Biochemist: The target is a PRD domain-containing protein from Bacillota.

Target sequence: MLHFNFKSGKNKFLWEIKEYYPKEYQYGLWALKMLDNQFHLEFPEDEAGFIATHIISGELGNDISDFKKSAEFIKSVTKIVRFYFNINLDYNSLSYNRFVVHLKFFWKSMMYTKGHSRLENLSQEILNVIKNSDVEAYKCALKIKRFIKEKYNYDLSNEEVMYLAIHINKITEDERNKK

Starting minibinder: NVFIPKKRTYEILADLQDEVDGYQAEINALRIKLIAVSSDNEESNKIMDQIEDAMGKKAALEGAMAMLRIRNL

Predicted structure:
């Protein structure tokens, strides 16, 4: 079981965070720089690791099980895409990495907050345009919606399904365009 | 004799919350824009990058707020 020691300010997993979560670590560094510039609060670089773990897990100082849950979510969703389209995912592609980033932030939102912005109510006309532009990506997004309802008791909104469909379309287009 | 009082932690947290709310408003606006241009690969990719950047910054500021609360600063 891995724990972050908040009192000492040391993050013994800083190396692992830098290696495996470099984007989240860079956002952590950005936040520390903003605190210094705007409020003249200086923190050691290790605090960027703390911020990074909050981005990943959505919880303050949680153990390794929270990272595992997020990773399992991402694996389950990407598995649905792989099997629906009978494709291999290019883990180095821009579209895949964007999808993973989206799923990480969606995981945080789903686990951490119960509410969503109501500004995301889309007109049915706009929704129909998206559905018709890539019906297979939309259908796959509906399968993911069902999985999330069954596993996490969370109902994806029409907007959330649409964002999934857009990401899935980008991934499947990239795979179809490879030679 | 210029004196500028240091902000207290609760004032810093309030300012950070305003920044977080600003990124959320940006995300909301970009999401609407993305839907309008979703069939244009180049434009939708640009907007997706902007959404991802705003989401990352929002989450990082939320983490910074959590850190400040724990450090009791």
């Amino acid at each position: 079981m891995l724990h972050f020691n908040f009192k000492s300010g040391k993050n013994k997993f800083l190396w692992e965070i830098k290696e495996y979560y470099p984007k989240e670590y860079q956002y952590g560094l950005w936040a520390l720089k903003m605190l210094d510039n705007q409020f003249h609060l200086e923190f050691p670089e290790d605090e960027a690791g703390f911020i990074a773990t909050h981005i990943i897990s959505g919880e303050l100082g949680n153990d390794i099980s929270d990272f595992k849950k997020s990773a399992e979510f991402i694996k389950s969703v990407t598995k649905i895409v792989r099997f629906y389209f009978n494709i291999n995912l290019d883990y180095n592609s821009l579209s895949y990495n964007r999808f993973v980033v989206h799923l990480k932030f969606f995981w945080k939102s789903m686990m951490y907050t119960k509410g969503h912005s109501r500004l995301e109510n889309l007109s049915q006309e706009i929704l129909n345009v998206i559905k018709n532009s890539d019906v297979e990506a939309y259908k796959c997004a509906l399968k993911i919606k069902r999985f999330i309802k069954e596993k996490y008791n969370y109902d994806l909104s029409n907007e959330e399904v649409m964002y999934l469909a857009i990401h899935i379309n980008k991934i499947t287009e990239d795979e179809r365009n490879k030679k | 004799n210029v004196f500028i009082p240091k902000k207290r932690t609760y004032e810093i947290l309030a300012d950070l919350q305003d920044e977080v709310d600003g990124y959320q408003a940006e995300i909301n606006a970009l999401r609407i824009k993305l839907i309008a241009v979703s069939s244009d690969n180049e434009e939708s990719n640009k907007i997706m990058d902007q959404i991802e950047d705003a989401m990352g910054k929002k989450a990082a500021l939320e983490g910074a707020m959590a850190m400040l609360r724990i450090r009791n600063l």

Structural biologist: All structures and binding effects here are computed rather than measured, and may be mistaken.

Biochemist: Take the binder's isoleucine 12 to histidine, leucine 34 to histidine and arginine 71 to alanine. Is this mutant predicted to bind worse than the starting design?

Structural biologist: No, about equally, so the start remains the incumbent. His12 still rests against target Phe39, but His34 gives up leucine's contact with target Tyr163 and Ile166. Ala71 trades a salt bridge to target Glu47 and a hydrogen bond to the Phe6 backbone for contact with Phe4. New contacts elsewhere may offset the losses.

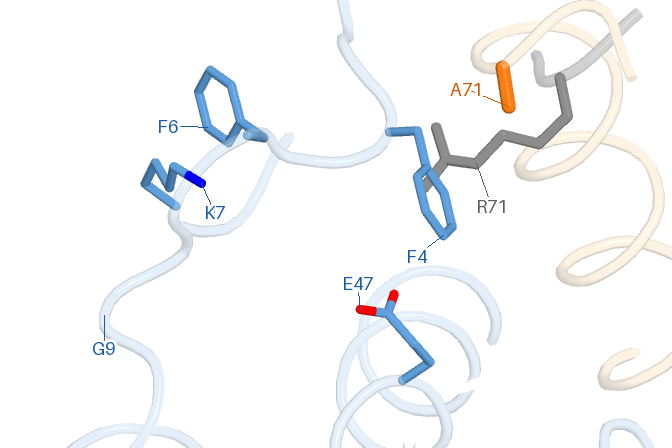
Arginine 71 to alanine near target Phe4, Phe6 and Glu47, with the old side chain gray, the new one orange and target residues blue. Here and below, any dashes link polar atoms that lie close in one sampled model; only those that persist from model to model count as bonds in the text.

Biochemist: Do asparagine 28 to aspartate, arginine 31 to lysine and leucine 61 to glutamine reduce the binder's predicted affinity?

Structural biologist: No, they raise it, and this mutant becomes the incumbent. In the first helix, Asp28 exchanges contact with target Leu119 for a salt bridge to Arg118, though near the like-charged Glu120. Lys31 pairs with target Glu159 and lies against Tyr163, both of which arginine only grazes. In the second helix, Gln61 keeps target Trp30 but loses Met34. The charge pairs may help, but no substitution can be credited alone.

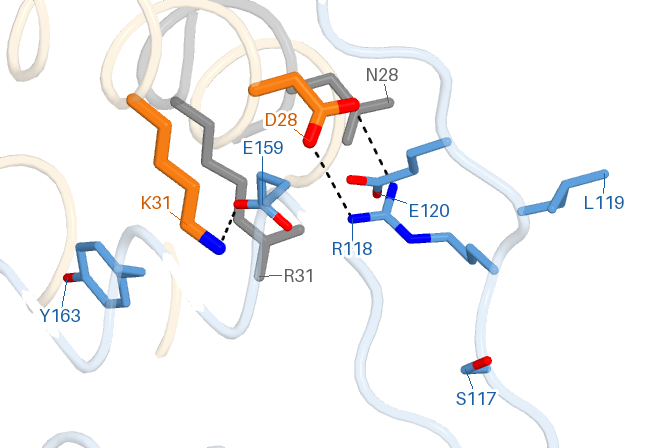
Arginine 31 to lysine and asparagine 28 to aspartate, with target Arg118, Glu120, Glu159 and Tyr163.

Biochemist: Estimate whether glycine 56 to phenylalanine improves, impairs or maintains binding.

Structural biologist: It is predicted to improve it, and is carried forward. Glycine, midway along the second helix, hardly reaches target Tyr27 and Phe105. The ring meets both, along with target Lys23, Glu24, Ile55 and Val101. It probably fills a vacant, largely hydrophobic pocket.

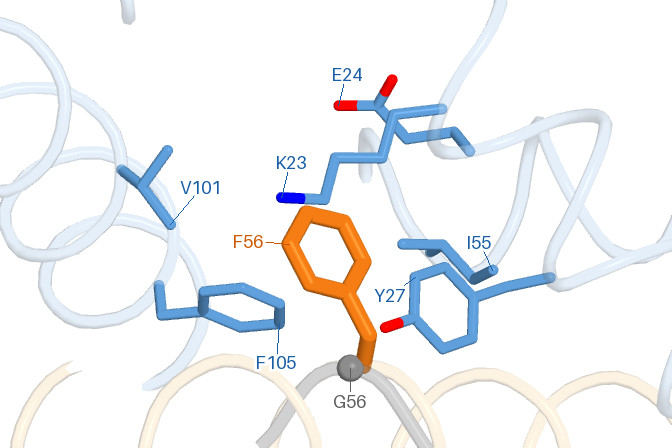
Glycine 56 to phenylalanine among target Lys23, Glu24, Tyr27, Ile55, Val101 and Phe105.

Biochemist: Should I expect isoleucine 35 to threonine, glycine 63 to alanine and leucine 68 to tyrosine to leave binding intact, or change it?

Structural biologist: Expect a change for the worse, so the incumbent stays. Thr35 leaves isoleucine's hydrophobic partners, target Leu122, Ile126 and Ile130, for Glu125, Val129 and Met162, with a backbone hydrogen bond to Asn132. Ala63 presses against target Ile51 and His54, and Tyr68 reaches target Leu41. Either the lost hydrophobic contact or crowding at 63 could be responsible.

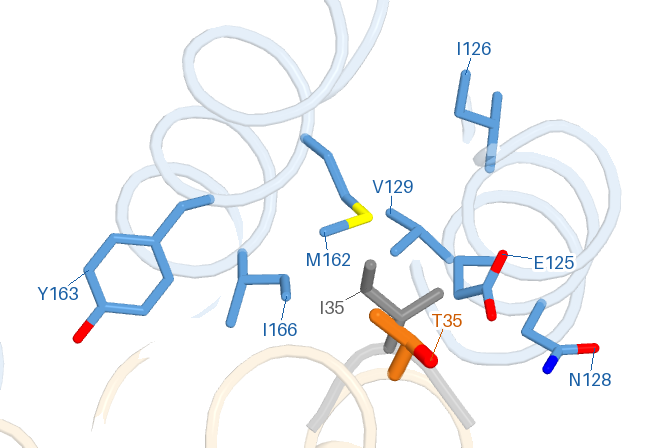
Isoleucine 35 to threonine near target Glu125, Ile126, Val129 and Met162.

Biochemist: Does predicted binding survive asparagine 1 to tyrosine intact?

Structural biologist: Yes, essentially intact, and the incumbent is retained. Asparagine, at the tip of the binder's opening loop, has no lasting partner. Tyrosine merely brushes target Phe4 and Phe6, probably burying too little to matter.

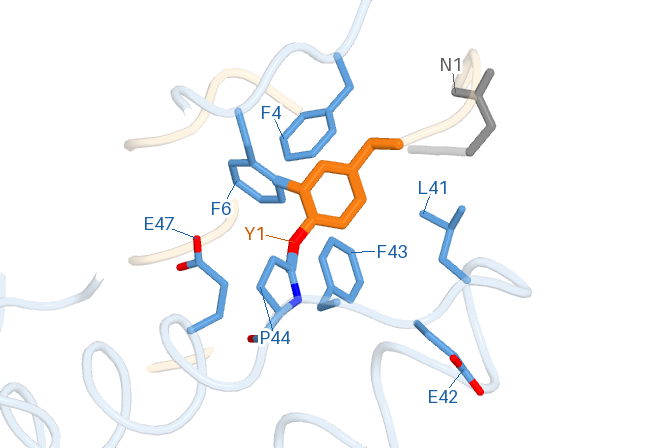
Asparagine 1 to tyrosine near target Phe4 and Phe6, with the old binder overlaid on the new pose.

Biochemist: Is the glycine 63 to tyrosine mutant predicted to bind worse than the incumbent?

Structural biologist: Yes, far worse, and it is dropped. Tyrosine contacts target Phe50, Ile51 and His54, which glycine only skims. However, the binder's Ala59 and Ala60 lose target Ile55, and its Ala64 loses target Leu35. The ring seems to wedge the second helix away from the surface.

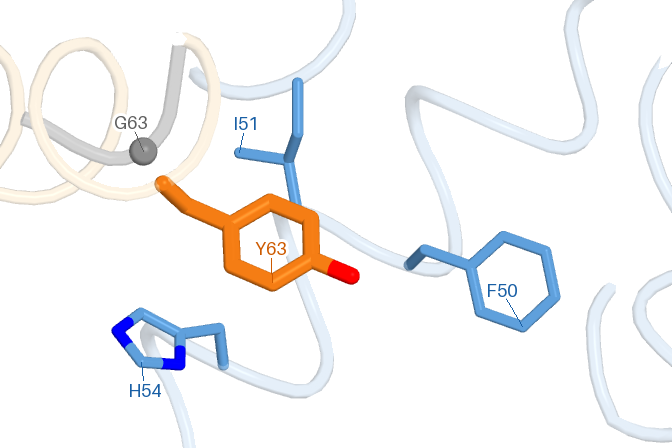
Glycine 63 to tyrosine beside target Phe50, Ile51 and His54.

Biochemist: Does glutamate 62 to aspartate reduce the computed affinity?

Structural biologist: No, it leaves it about as is, and the incumbent stands. The shorter acid loses the salt bridge to target Lys108 and only grazes target His54. That bridge may be worth little, or new hydrogen bonds from binder Arg8 to target Gln38 may compensate.

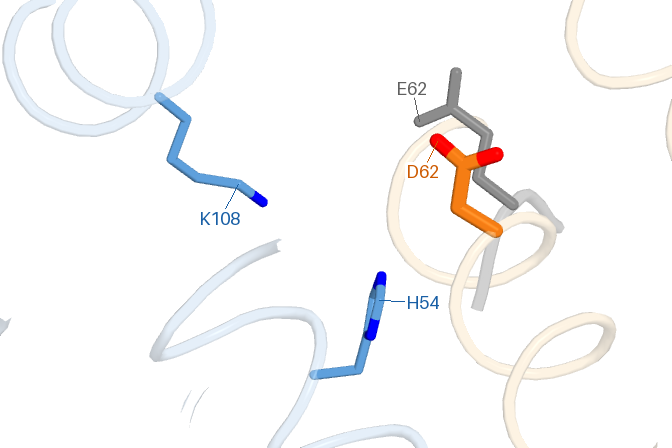
Glutamate 62 to aspartate with target His54 and Lys108.

Biochemist: What is your estimate for aspartate 53 to glutamate?

Structural biologist: It likely maintains binding, so we keep the incumbent. Aspartate lies against target Tyr27 and hydrogen-bonds to it, whereas the longer glutamate makes only a glancing contact. The bond looks dispensable, perhaps because water can replace it.

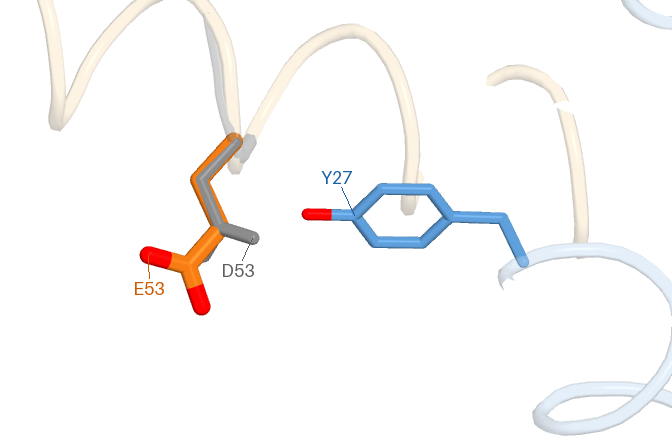
Aspartate 53 to glutamate beside target Tyr27.

Biochemist: Should I expect asparagine 1 to glutamine to change binding?

Structural biologist: Expect it to stay intact, with no new incumbent. Neither amide holds on to the target, consistent with this terminus lying outside the working interface.

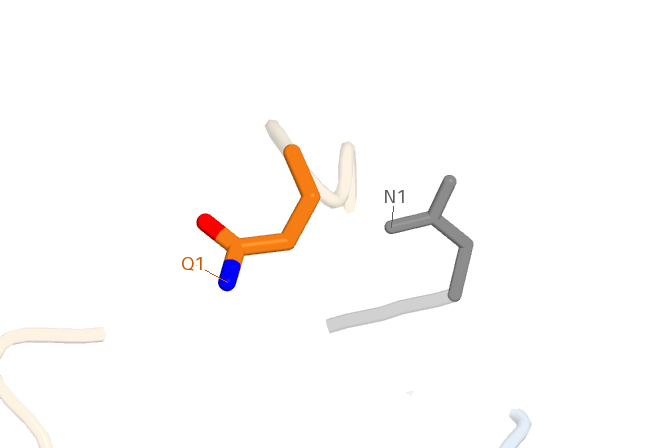
Asparagine 1 to glutamine, with the old binder overlaid on the new pose and no target residue near enough to draw.

Biochemist: Does binding survive alanine 60 to phenylalanine?

Structural biologist: No, it is predicted to weaken greatly, and the mutant is discarded. Alanine nestles against target Tyr27, Trp30 and Ile55. The ring loses Trp30 and pushes toward target Glu24, Gly28, Ile51 and Ala52, while binder Phe56 loses its hold on target Glu24 and Ile55. I infer that this spot is already full and the extra bulk disturbs its neighbour.

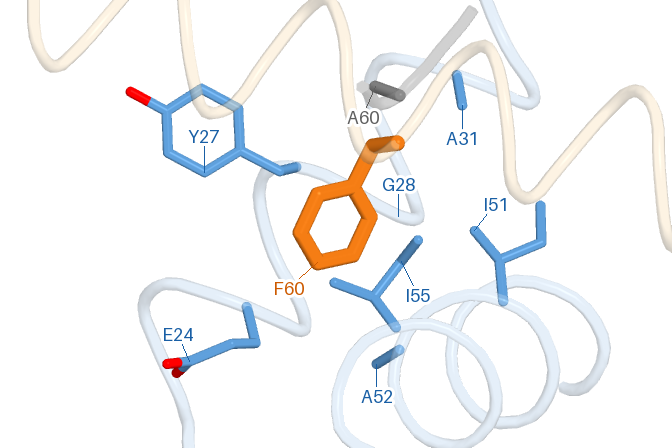
Alanine 60 to phenylalanine among target Glu24, Tyr27, Gly28, Ile51, Ala52 and Ile55.

Biochemist: Is a mutant with proline 5 to leucine, phenylalanine 56 to aspartate and alanine 64 to valine a worse binder than the incumbent?

Structural biologist: Yes, by prediction, so it is set aside. Asp56 forms a salt bridge with target Lys23 and keeps Tyr27, but abandons Ile55, Val101 and Phe105. Leu5 loses proline's faint contact with target Phe39, and Val64 adds target Ala31 and Ile51 to Leu35. A charge replacing the ring in a greasy pocket is my main suspect, though it is not isolated.

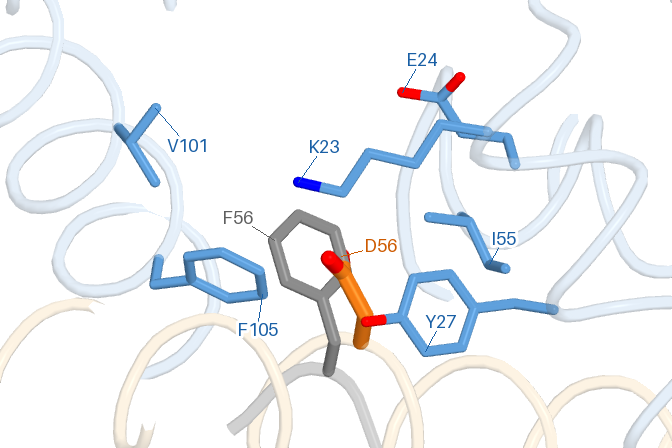
Phenylalanine 56 to aspartate with target Lys23, Tyr27, Ile55, Val101 and Phe105.

Biochemist: Do asparagine 41 to aspartate, aspartate 53 to glutamate and glutamine 61 to leucine reduce predicted affinity?

Structural biologist: No, it stays about level, and the incumbent holds. At the start of the second helix, Asp41 turns hydrogen bonds with target Lys170 into a salt bridge, but nearby target Glu173 may repel it. Glu53 again slips from target Tyr27, and Leu61 regains target Met34. This hints that Gln61 is not essential to the earlier gain.

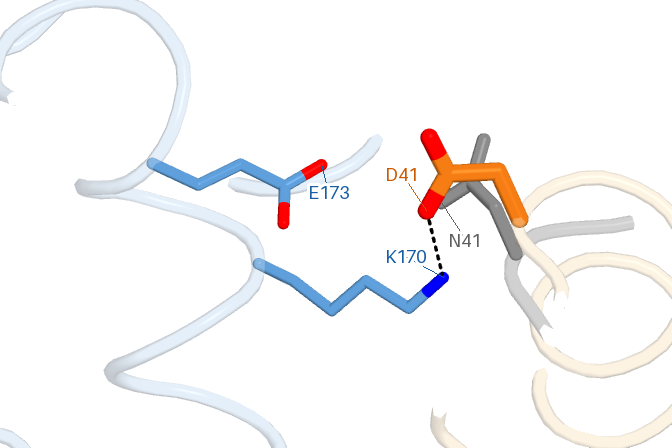
Asparagine 41 to aspartate beside target Lys170 and Glu173.

Biochemist: Estimate the effect of valine 2 to isoleucine, asparagine 45 to aspartate and phenylalanine 56 to asparagine.

Structural biologist: They likely impair binding, and are not kept. Position 2 stays clear of the target either way. Asp45 forms salt bridges with target Arg98 and Lys170, which asparagine already contacts. Asn56, however, retains only target Tyr27. The emptied pocket plausibly outweighs the new charge pairs.

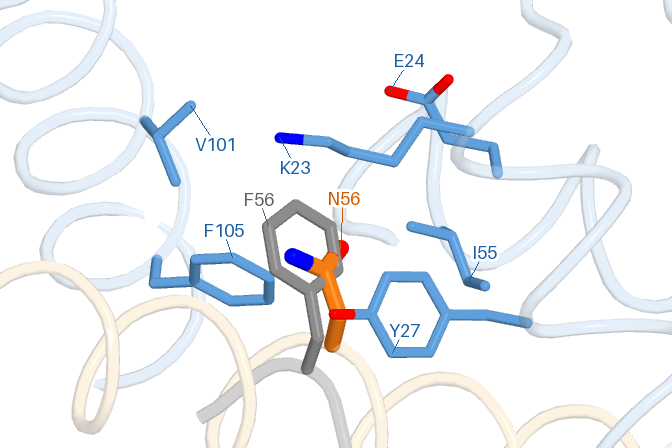
Phenylalanine 56 to asparagine with target Tyr27, Ile55, Val101 and Phe105.

Biochemist: Should I expect methionine 48 to lysine, methionine 67 to threonine and arginine 71 to asparagine to leave binding intact?

Structural biologist: No, expect it to be much weaker, so the incumbent remains. Lys48 loses methionine's contacts with target Arg98, His167 and Lys170, perhaps repelled by their positive charge. Thr67 keeps target Phe43 and Glu47 but loses Leu32 and Phe50. Asn71 touches target Phe43 in place of the Glu47 salt bridge. The binder shifts, and its Leu34 leaves target Tyr163 and Ile166. Since an earlier mutant tolerates alanine at 71, I suspect the methionines, without being able to separate them.

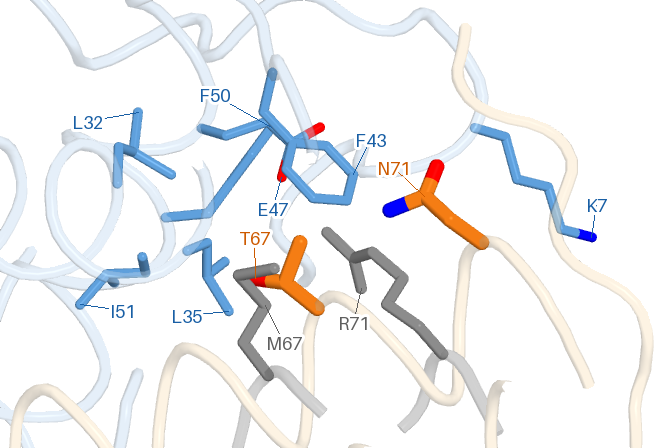
Methionine 67 to threonine and arginine 71 to asparagine near target Leu32, Phe43, Glu47 and Phe50.

Biochemist: Does predicted binding survive asparagine 1 to glutamine, lysine 31 to arginine and phenylalanine 56 to methionine?

Structural biologist: No, it weakens, and the incumbent is unchanged. Gln1, neutral on its own, still has no partner. Arg31 keeps target Tyr163 but loses the Glu159 salt bridge. Met56 covers much of the ring's site but misses target Ile55 and Val101. Binder Ile35 also leaves its hydrophobic patch. Either 31 or 56, or both, could account for the decline.

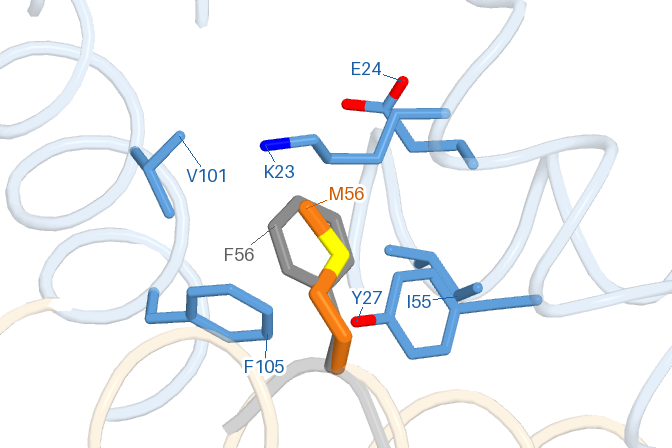
Phenylalanine 56 to methionine among target Lys23, Glu24, Tyr27, Ile55, Val101 and Phe105.

Biochemist: Which design is best overall, and what does this target want?

Structural biologist: The best carries Asp28, Lys31, Phe56 and Gln61. It is predicted to bind far better than the start, with a confidently modelled interface.

Its sequence is: NVFIPKKRTYEILADLQDEVDGYQAEIDALKIKLIAVSSDNEESNKIMDQIEDAMFKKAAQEGAMAMLRIRNL

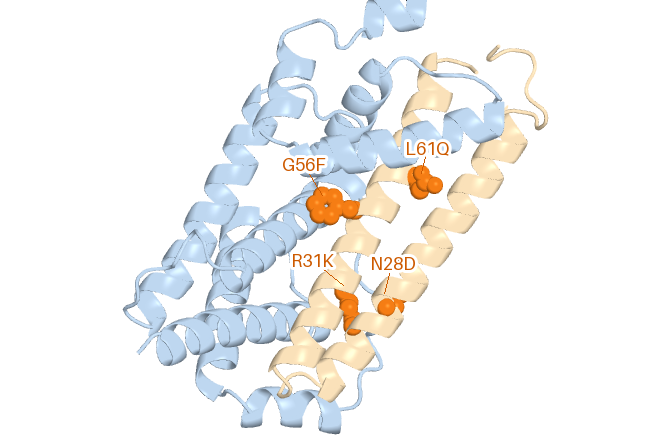
The final complex, with the target pale blue, the binder pale orange and side chains differing from the start as orange spheres.

Structural biologist: The predictions favor a closely seated second helix, with a large aromatic at binder position 56 filling the pocket by target Tyr27, Ile55, Val101 and Phe105. They favor small residues nearby, alanine at 60 and glycine at 63, where aromatic rings are very costly.

With less certainty, because the substitutions come in groups, they favor methionine at 48 by target His167, methionine at 67 by target Leu32 and Phe50, hydrophobic isoleucine at 35 by target Ile126, and lysine at 31 opposite target Glu159. The binder's first residue and its polar contacts at 53 and 62 look forgiving. Avoid bulk where the helix already lies close, and avoid giving up hydrophobic contact for extra salt bridges.